The target is the FDX-ACB domain of mitochondrial phenylalanine--tRNA ligase from Dictyostelium discoideum.

Target sequence: SKYPSCFKDVSFWLEDEENFHENKFYEFVRESCGDLVERVDLVDNFTNKKLNKTSHCYRIYYRSMDRNLTNEEIDILQFNLREKLENHLSVKLR

Starting antibody Fv, with heavy (HC) and light (LC) chains each numbered sequentially: VH: EVQLVESGGVLVKPGGSLKLSCAASGFTFSDYAMSWVRQTPEKRLEWVATILPSGRATYYTDDVKGRFTVSRDNARNNLFLQMSHLRSEDTGIYYCSRENDDGALEFWGRGTTLTVSS VL: DIQMTQSPTSLSVSVGETVTITCRISENINTDVAWYQQKEGKSPQLLVYATDNLADGVPSRFSGSGSGTQYSLKINSLQSEDFGNYYCQHAYEFRYTFGGGTKVEIK

Here is the predicted structure of the unmutated complex.
């Protein structure tokens, strides 16, 4: 695409580590944001061994093939994603 | 126990560069997100930058993007803020802080003073 | 951008009085708010995190509350060591915003 990409990060604690899989998050993002999602990367994966807590941070790259994306448009996508995320994947937003 | 000690603040002319450091002790440094916050002469608090535990993800307030870089050395328990193209508006006391799980700034250092003036 | 508006800017009160400091967020972003105290010549210190949780060592006369766009810090029976500046803060989407501060000083 000749239009620039931008990214937003989302980070959360896993509440059900045994049933969580990265592919579930990738599928959730695709279902929520559609063809505007170019790529999703895991950019931080941290486990606090003393507290037995694991945090993931994902970077979601947005790109359109036919226009520049506005900050307002991306903010709406990100807000809606965050609103559904905790219940859909059993995670706690950071 | 938890200690955060900032250093490197000095008088610098506009357009100059400077690197601030924060030495951490009393906790497992690599377990925590860390932030830089500055306090203006008017006593307002302004968030500057945050770096996640691995050091790979970094975030900046808009007016420092492209000029400031936050980094960390987890082996030596140091947090850094590399600053360039300094402006008079960057003047203030710079604190490093450790975030808790909820994003609150649980521990703060003593601060280091940066003055940007002709 | 999401803005935080903190009020009042200053309070002049006596020991033993109850004070309330309010912070409003420009959008309902379903976030948590933290509160900090800064005494003259000192670094800020965390009082409240996640809206209503007291940080370790903070006296029970402090309490936080709120939801949506309005959040408050309450100090019951203010003590002489409570004079200073107070700041609210949120962290939403890796952006951290502080309120403008409230100076609480002796009447």
């Amino acid at each position: 695409s000749k239009y620039p990409s931008c990214f937003k990060d989302v980070s959360f604690w896993l509440e059900d580590e045994e049933n969580f899989h990265e592919n579930k998050f990738y599928e959730f993002v695709r279902e929520s944001c559609g063809d505007l999602v170019e790529r999703v990367d895991l950019v931080d994966n941290f486990t606090n061994k003393k507290l037995n807590k694991t945090s993931h941070c994902y970077r979601i790259y947005y790109r359109s093939m036919d226009r520049n994306l506005t900050n307002e448009e991306i903010d709406i996508l990100q807000f809606n994603l965050r609103e559904k995320l905790e219940n859909h994947l059993s995670v706690k937003l950071r | 126990e938890v200690q955060l000690v900032e250093s490197g603040g000095v008088l610098v002319k506009p357009g100059g560069s400077l690197k601030l450091s924060c030495a951490a002790s009393g906790f497992t440094f690599s377990d925590y997100a860390m932030s830089w916050v500055r306090q203006t002469p008017e006593k307002r608090l302004e968030w500057v930058a945050t770096i996640l535990p691995s050091g790979r993800a970094t975030y900046y307030t808009d007016d420092v993007k492209g000029r400031f870089t936050v980094s960390r050395d987890n082996a030596r328990n140091n947090l850094f803020l590399q600053m360039s193209h300094l402006r008079s508006e960057d003047t203030g006391i710079y604190y490093c802080s450790r975030e808790n799980d909820d994003g609150a700034l649980e521990f703060w250092g003593r601060g280091t003073t940066l003055t940007v003036s002709s | 951008d999401i803005q935080m508006t903190q009020s009042p800017t200053s309070l002049s009160v006596s020991v033993g009085e109850t004070v309330t400091i309010t912070c409003r967020i420009s959008e309902n972003i379903n976030t948590d708010v933290a509160w900090y105290q800064q005494k003259e010549g000192k670094s800020p210190q965390l009082l409240v995190y996640a809206t209503d949780n007291l940080a370790d060592g903070v006296p029970s006369r402090f309490s936080g509350s709120g939801s949506g766009t309005q959040y408050s810090l309450k100090i019951n029976s203010l003590q002489s060591e409570d004079f200073g500046n107070y700041y609210c803060q949120h962290a939403y989407e890796f952006r951290y915003t502080f309120g403008g501060g409230t100076k609480v000083e002796i009447k």

All structures and binding effects described here were computed, and none has been tested experimentally.

The first design, HC Pro53Tyr in CDR-H2, was predicted to bind better and became the incumbent. Proline had rested against target Phe46. Tyrosine kept that contact and also reached target Arg94, lying against it and forming a hydrogen bond. A long aromatic side chain with a polar tip probably suited this pairing of a hydrophobic ring and a charged neighbor.

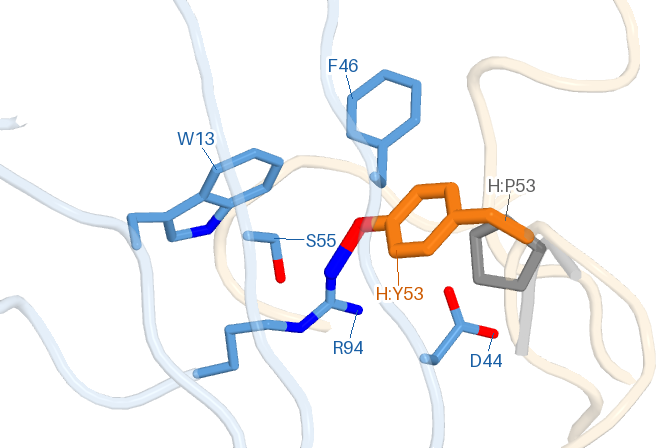
HC Pro53Tyr near target Phe46 and Arg94, with the old side chain gray, the new one orange and target residues blue. Throughout, dashed lines are the polar contacts of just the one model drawn; the text goes by what most predictions agree on, which may be fewer bonds.

Combining HC Tyr53Pro with HC Ser54Asn was expected to hurt. The return to proline gave up Arg94, while Asn54 still hydrogen-bonded to target Asp44 but lacked serine's backbone-mediated bond. Either loss could have contributed.

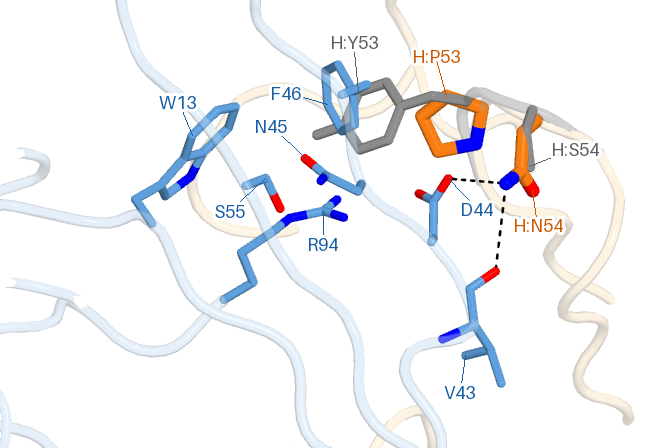
HC Tyr53Pro and Ser54Asn beside target Asp44, Phe46 and Arg94.

HC Arg56Met left predicted affinity about the same and was not kept. Arginine had leaned on target Val43, which methionine only grazed, suggesting that this contact contributed little at that stage.

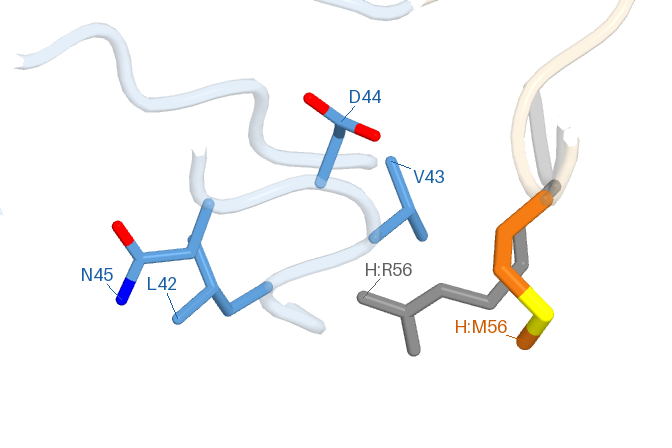
HC Arg56Met near target Val43 and Asp44.

A design with HC Tyr53Pro and LC Ile29Leu was predicted to bind worse. In CDR-L1, both isoleucine and leucine merely brushed target Phe79. The visible losses centered on target Arg94, which parted from both HC position 53 and its salt-bridge partner, HC Glu99.

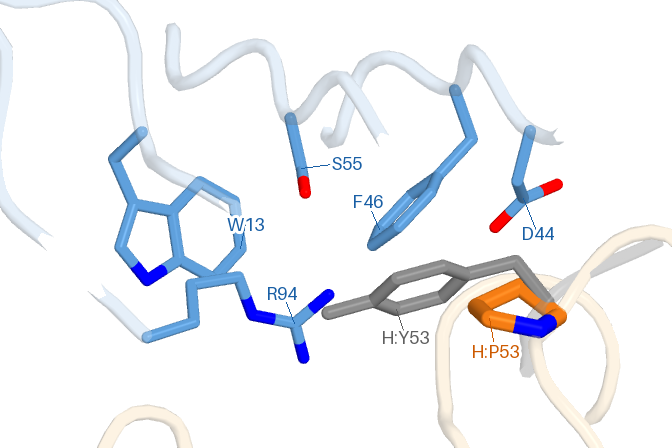
HC Tyr53Pro with target Phe46 and Arg94.

HC Ser30Met, in CDR-H1, was expected to neither help nor hurt, and the incumbent stayed. Both side chains sat at the fringe of target Phe46, so the added hydrophobic length apparently found little to cover.

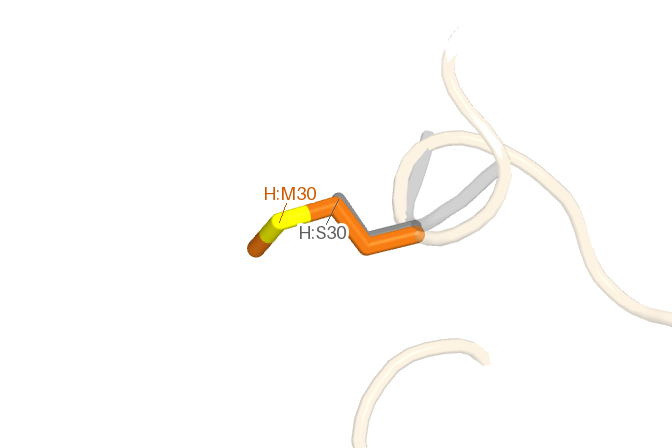
HC Ser30Met, with no target residue close enough to be drawn.

The CDR-L3 replacement LC Glu93Tyr was expected to reduce affinity. Glutamate had lain against target Gln78 and Arg82, unfavorably close to the like charge of Asp75. Tyrosine removed that charge, reached target Lys8 and hydrogen-bonded to Gln78. However, LC Tyr92 lost target Arg82 and LC Phe94 lost target Cys57, so the ring may have cost its neighbors more than it gained.

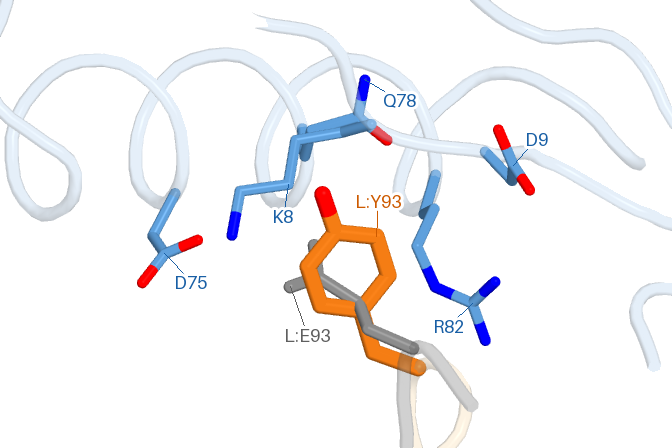
LC Glu93Tyr among target Lys8, Asp75, Gln78 and Arg82.

With HC Leu52Ile and LC Ile29Met together, the antibody was predicted to bind far worse. Leu52 had touched target Asp44 and Cys57, whereas isoleucine retained only Asp44, and HC Ser54 lost its backbone-mediated bond to that residue. Met29 remained marginal to target Phe79. Branching close to the backbone may have unsettled CDR-H2, although the two replacements were not separated.

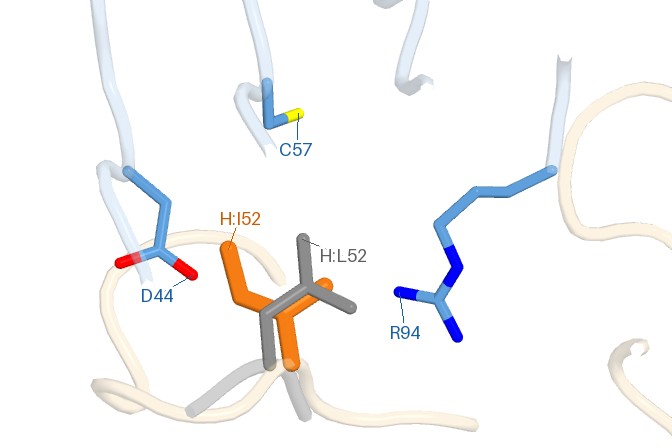
HC Leu52Ile facing target Asp44, Cys57 and Arg94.

HC Leu52Tyr made no appreciable difference to predicted binding and was not adopted. Tyrosine preserved leucine's contacts, reached target Arg94 and hydrogen-bonded to target Ser11. The salt bridge from HC Glu99 to Arg94 disappeared, perhaps cancelling those gains. The site evidently had room for a ring.

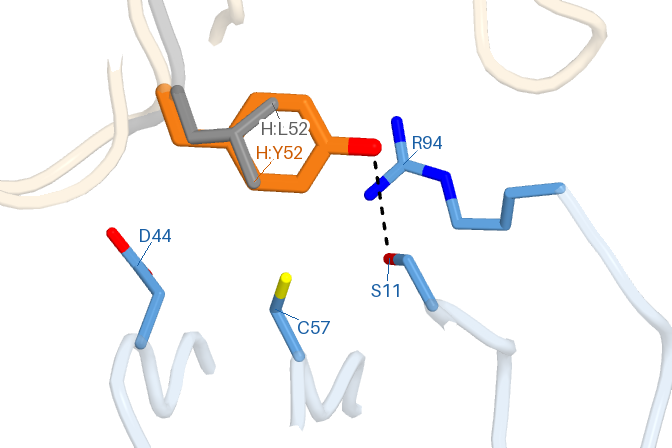
HC Leu52Tyr with target Ser11, Asp44, Cys57 and Arg94.

HC Tyr53Ser was expected to hurt considerably. Serine still touched target Phe46 and found a hydrogen bond to Asp44, but no longer reached Arg94. HC Asp31 also left Phe46, and LC Glu93 left target Arg82. This lone replacement suggested that a hydroxyl was no substitute for tyrosine's bulk and reach.

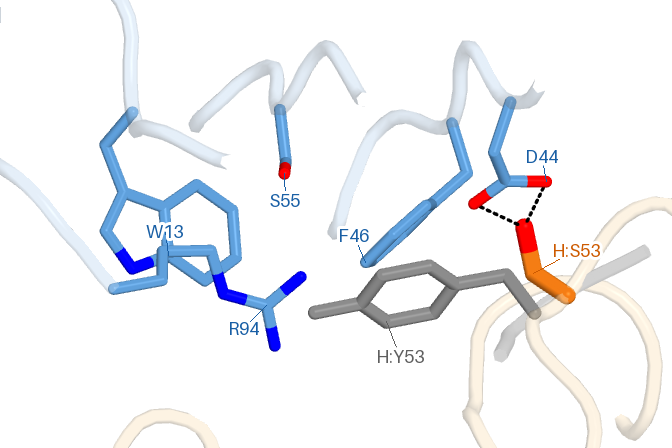
HC Tyr53Ser near target Asp44, Phe46 and Arg94.

Pairing LC Glu93Arg with LC Phe94Trp was predicted to reduce affinity sharply. Glu93 had adjoined target Gln78 and Arg82, and Phe94 had covered target Asp9, Ser11 and Cys57. The variant could not be placed reliably on the target, so its contacts offered no explanation. Charge repulsion near Arg82 and crowding by tryptophan were only possibilities.

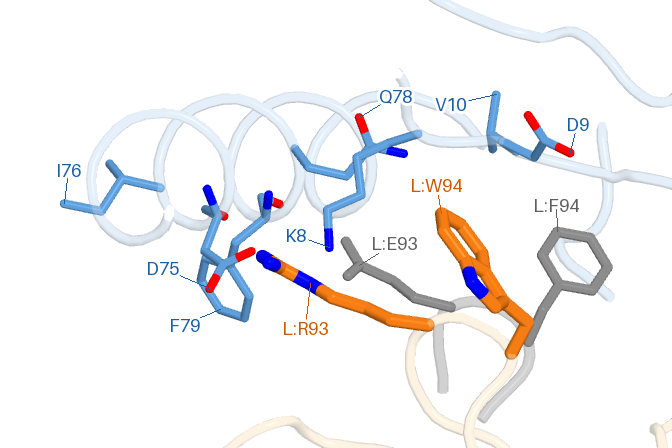
LC Glu93Arg and Phe94Trp, laid onto the earlier design's pose, near target Lys8, Asp9, Asp75 and Gln78.

The design carrying HC Tyr53Ile and HC Asp101Glu was also predicted to bind much worse. Besides removing the tyrosine, it lengthened a CDR-H3 aspartate that had formed a salt bridge with target Lys53 and met target Trp13 through close contact and a backbone-mediated hydrogen bond. No dependable binding arrangement emerged, leaving each replacement's share unknown.

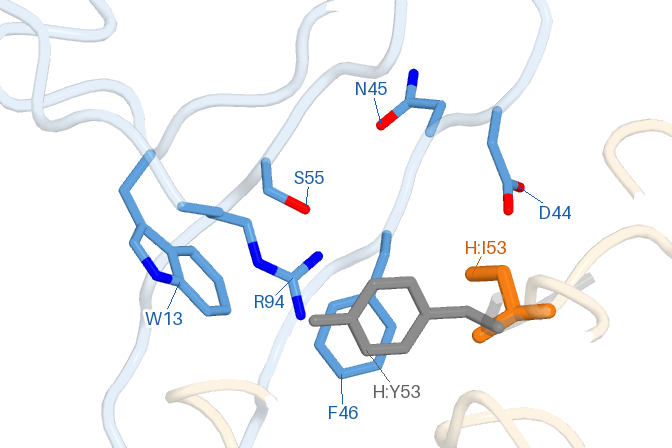
HC Tyr53Ile beside target Trp13, Phe46 and Arg94.

A large drop in affinity was expected from HC Tyr53Ala with HC Arg56Ser. Alanine kept target Phe46 but not Arg94, while Ser56 hydrogen-bonded to target Asp44 and the Val43 backbone. Elsewhere, HC Asp31 left Phe46, HC Ser54 lost its backbone-mediated bond to Asp44, and HC Glu99 lost its salt bridge to Arg94. The result resembled the earlier shortening of Tyr53, though Ser56 may have contributed.

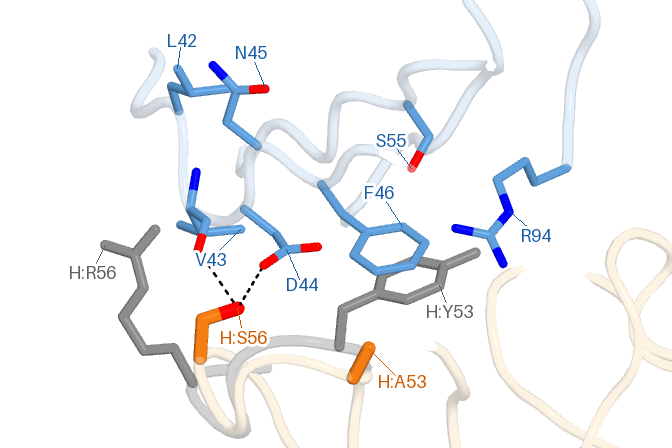
HC Tyr53Ala and Arg56Ser near target Val43, Asp44, Phe46 and Arg94.

HC Asp31Tyr together with HC Gly55Arg was expected to enhance affinity, and this design became the incumbent. Tyr31 extended aspartate's contact with target Phe46 to Asn48. Gly55 had skimmed target Asp44, and Arg55 had no consistent partner, yet the CDR-H2 contacts around it rearranged. HC Tyr53 gained a backbone-mediated bond to Asp44, HC Ser54 bonded to the target Val43 backbone, and HC Arg56 formed a salt bridge with target Asp41. Meanwhile, HC Leu52 left Asp44 and Ser54 gave up a hydrogen bond to it. Replacing the flexible glycine may have reshaped the loop, but neither replacement was tried alone.

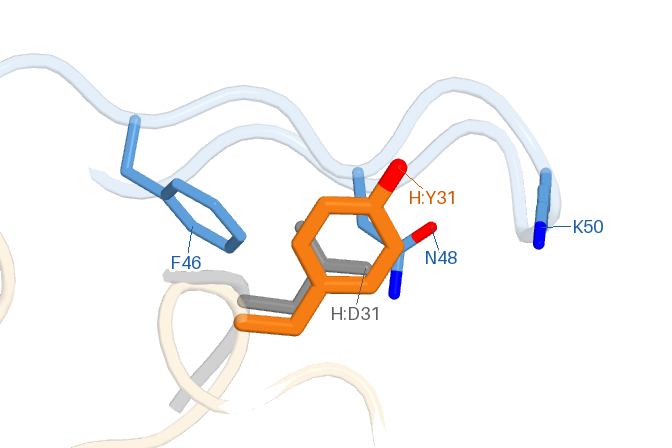
HC Asp31Tyr beside target Phe46, Asn48 and Lys50.

Predicted binding was essentially unchanged by LC Asn28Leu, which was not retained. Leucine, like asparagine, stayed at the edge of target Phe79, probably too far away for its hydrophobicity to matter.

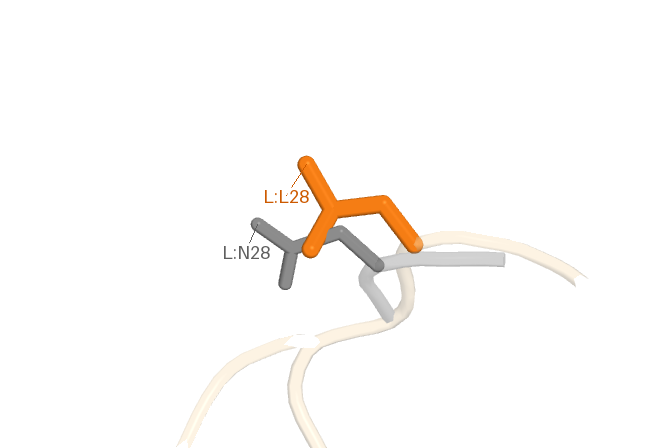
LC Asn28Leu, with no target residue near enough to be shown.

The combination of HC Tyr31Asp and HC Gly103Asp was predicted to bind better and replaced the incumbent. Restoring Asp31 surrendered target Asn48 but kept Phe46. In CDR-H3, where glycine had made no lasting contact, Asp103 formed a salt bridge with target Arg94. LC Glu93 lost target Gln78, and LC Phe94 lost target Asp9. The new charge pair was a plausible source of the gain, although the accompanying reversion prevented firm attribution.

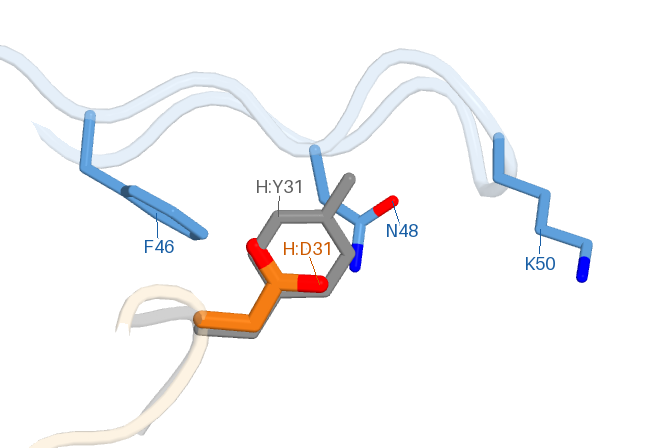
HC Tyr31Asp near target Phe46, Asn48 and Lys50.

HC Leu52Pro with LC Tyr92Asn was expected to hurt severely. Leucine had contacted target Cys57, and tyrosine had lain against target Arg82. The variant's position on the target was too uncertain to interpret. Proline might have distorted CDR-H2, and asparagine offered less surface than tyrosine, but neither explanation could be confirmed.

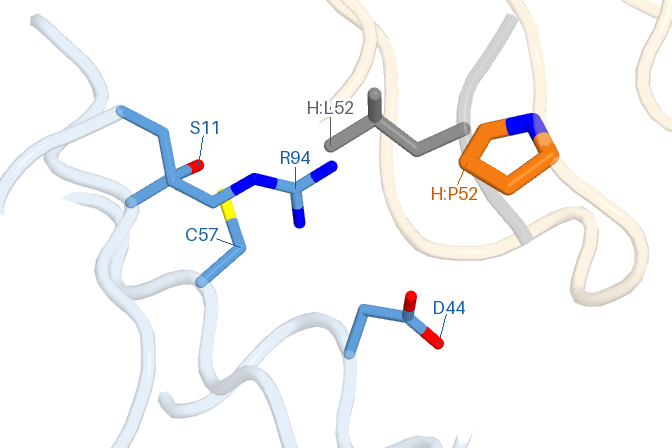
HC Leu52Pro with target Ser11, Asp44, Cys57 and Arg94.

The best design overall carried HC Pro53Tyr, Gly55Arg and Gly103Asp, with Asp31 restored and the LC unchanged. Its interface was modeled with confidence, and it was predicted to bind far better than the starting antibody.

Final sequence: VH: EVQLVESGGVLVKPGGSLKLSCAASGFTFSDYAMSWVRQTPEKRLEWVATILYSRRATYYTDDVKGRFTVSRDNARNNLFLQMSHLRSEDTGIYYCSRENDDDALEFWGRGTTLTVSS VL: DIQMTQSPTSLSVSVGETVTITCRISENINTDVAWYQQKEGKSPQLLVYATDNLADGVPSRFSGSGSGTQYSLKINSLQSEDFGNYYCQHAYEFRYTFGGGTKVEIK

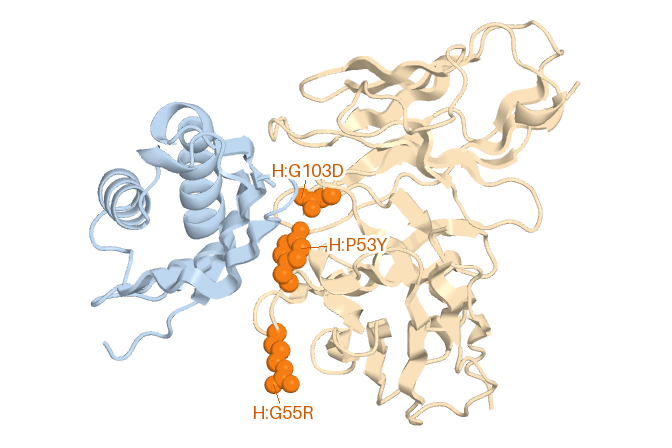
The whole final complex, with the target pale blue, the antibody pale orange and side chains that differ from the start as orange spheres.

The predictions favored, most clearly, a tyrosine at HC 53 spanning target Phe46 and Arg94. Every design that put proline, serine, alanine or isoleucine back in its place fared worse. An aspartate at HC 103, pairing with the same arginine, accompanied a further predicted gain. Along the target strand from Asp41 to Asp44, the favored arrangement used hydrogen bonds from HC Tyr53 and Ser54 and a salt bridge from HC Arg56, and it appeared in designs carrying HC Arg55. At HC 52, leucine and tyrosine both reached target Cys57 and were tolerated.

The remaining interface kept an acidic HC Asp101 at target Trp13 and Lys53, and HC Tyr59 hydrogen-bonded to target Asp9. In CDR-L3, the predictions favored retaining the aromatic LC Tyr92 and Phe94 against target Arg82 and Ser11, respectively, and the acidic LC Glu93 by target Lys8 and Arg82, despite nearby Asp75.

The modeled results argued against shrinking HC Tyr53 or placing tyrosine at LC 93. Isoleucine or proline at HC 52, glutamate at HC 101, and asparagine, arginine or tryptophan at LC 92, 93 and 94, respectively, warranted caution, though each was seen only in a paired replacement. Hydrophobic replacements at the peripheral HC 30 and LC 28 offered no predicted benefit, and extra contacts were a poor guide when neighboring residues lost theirs.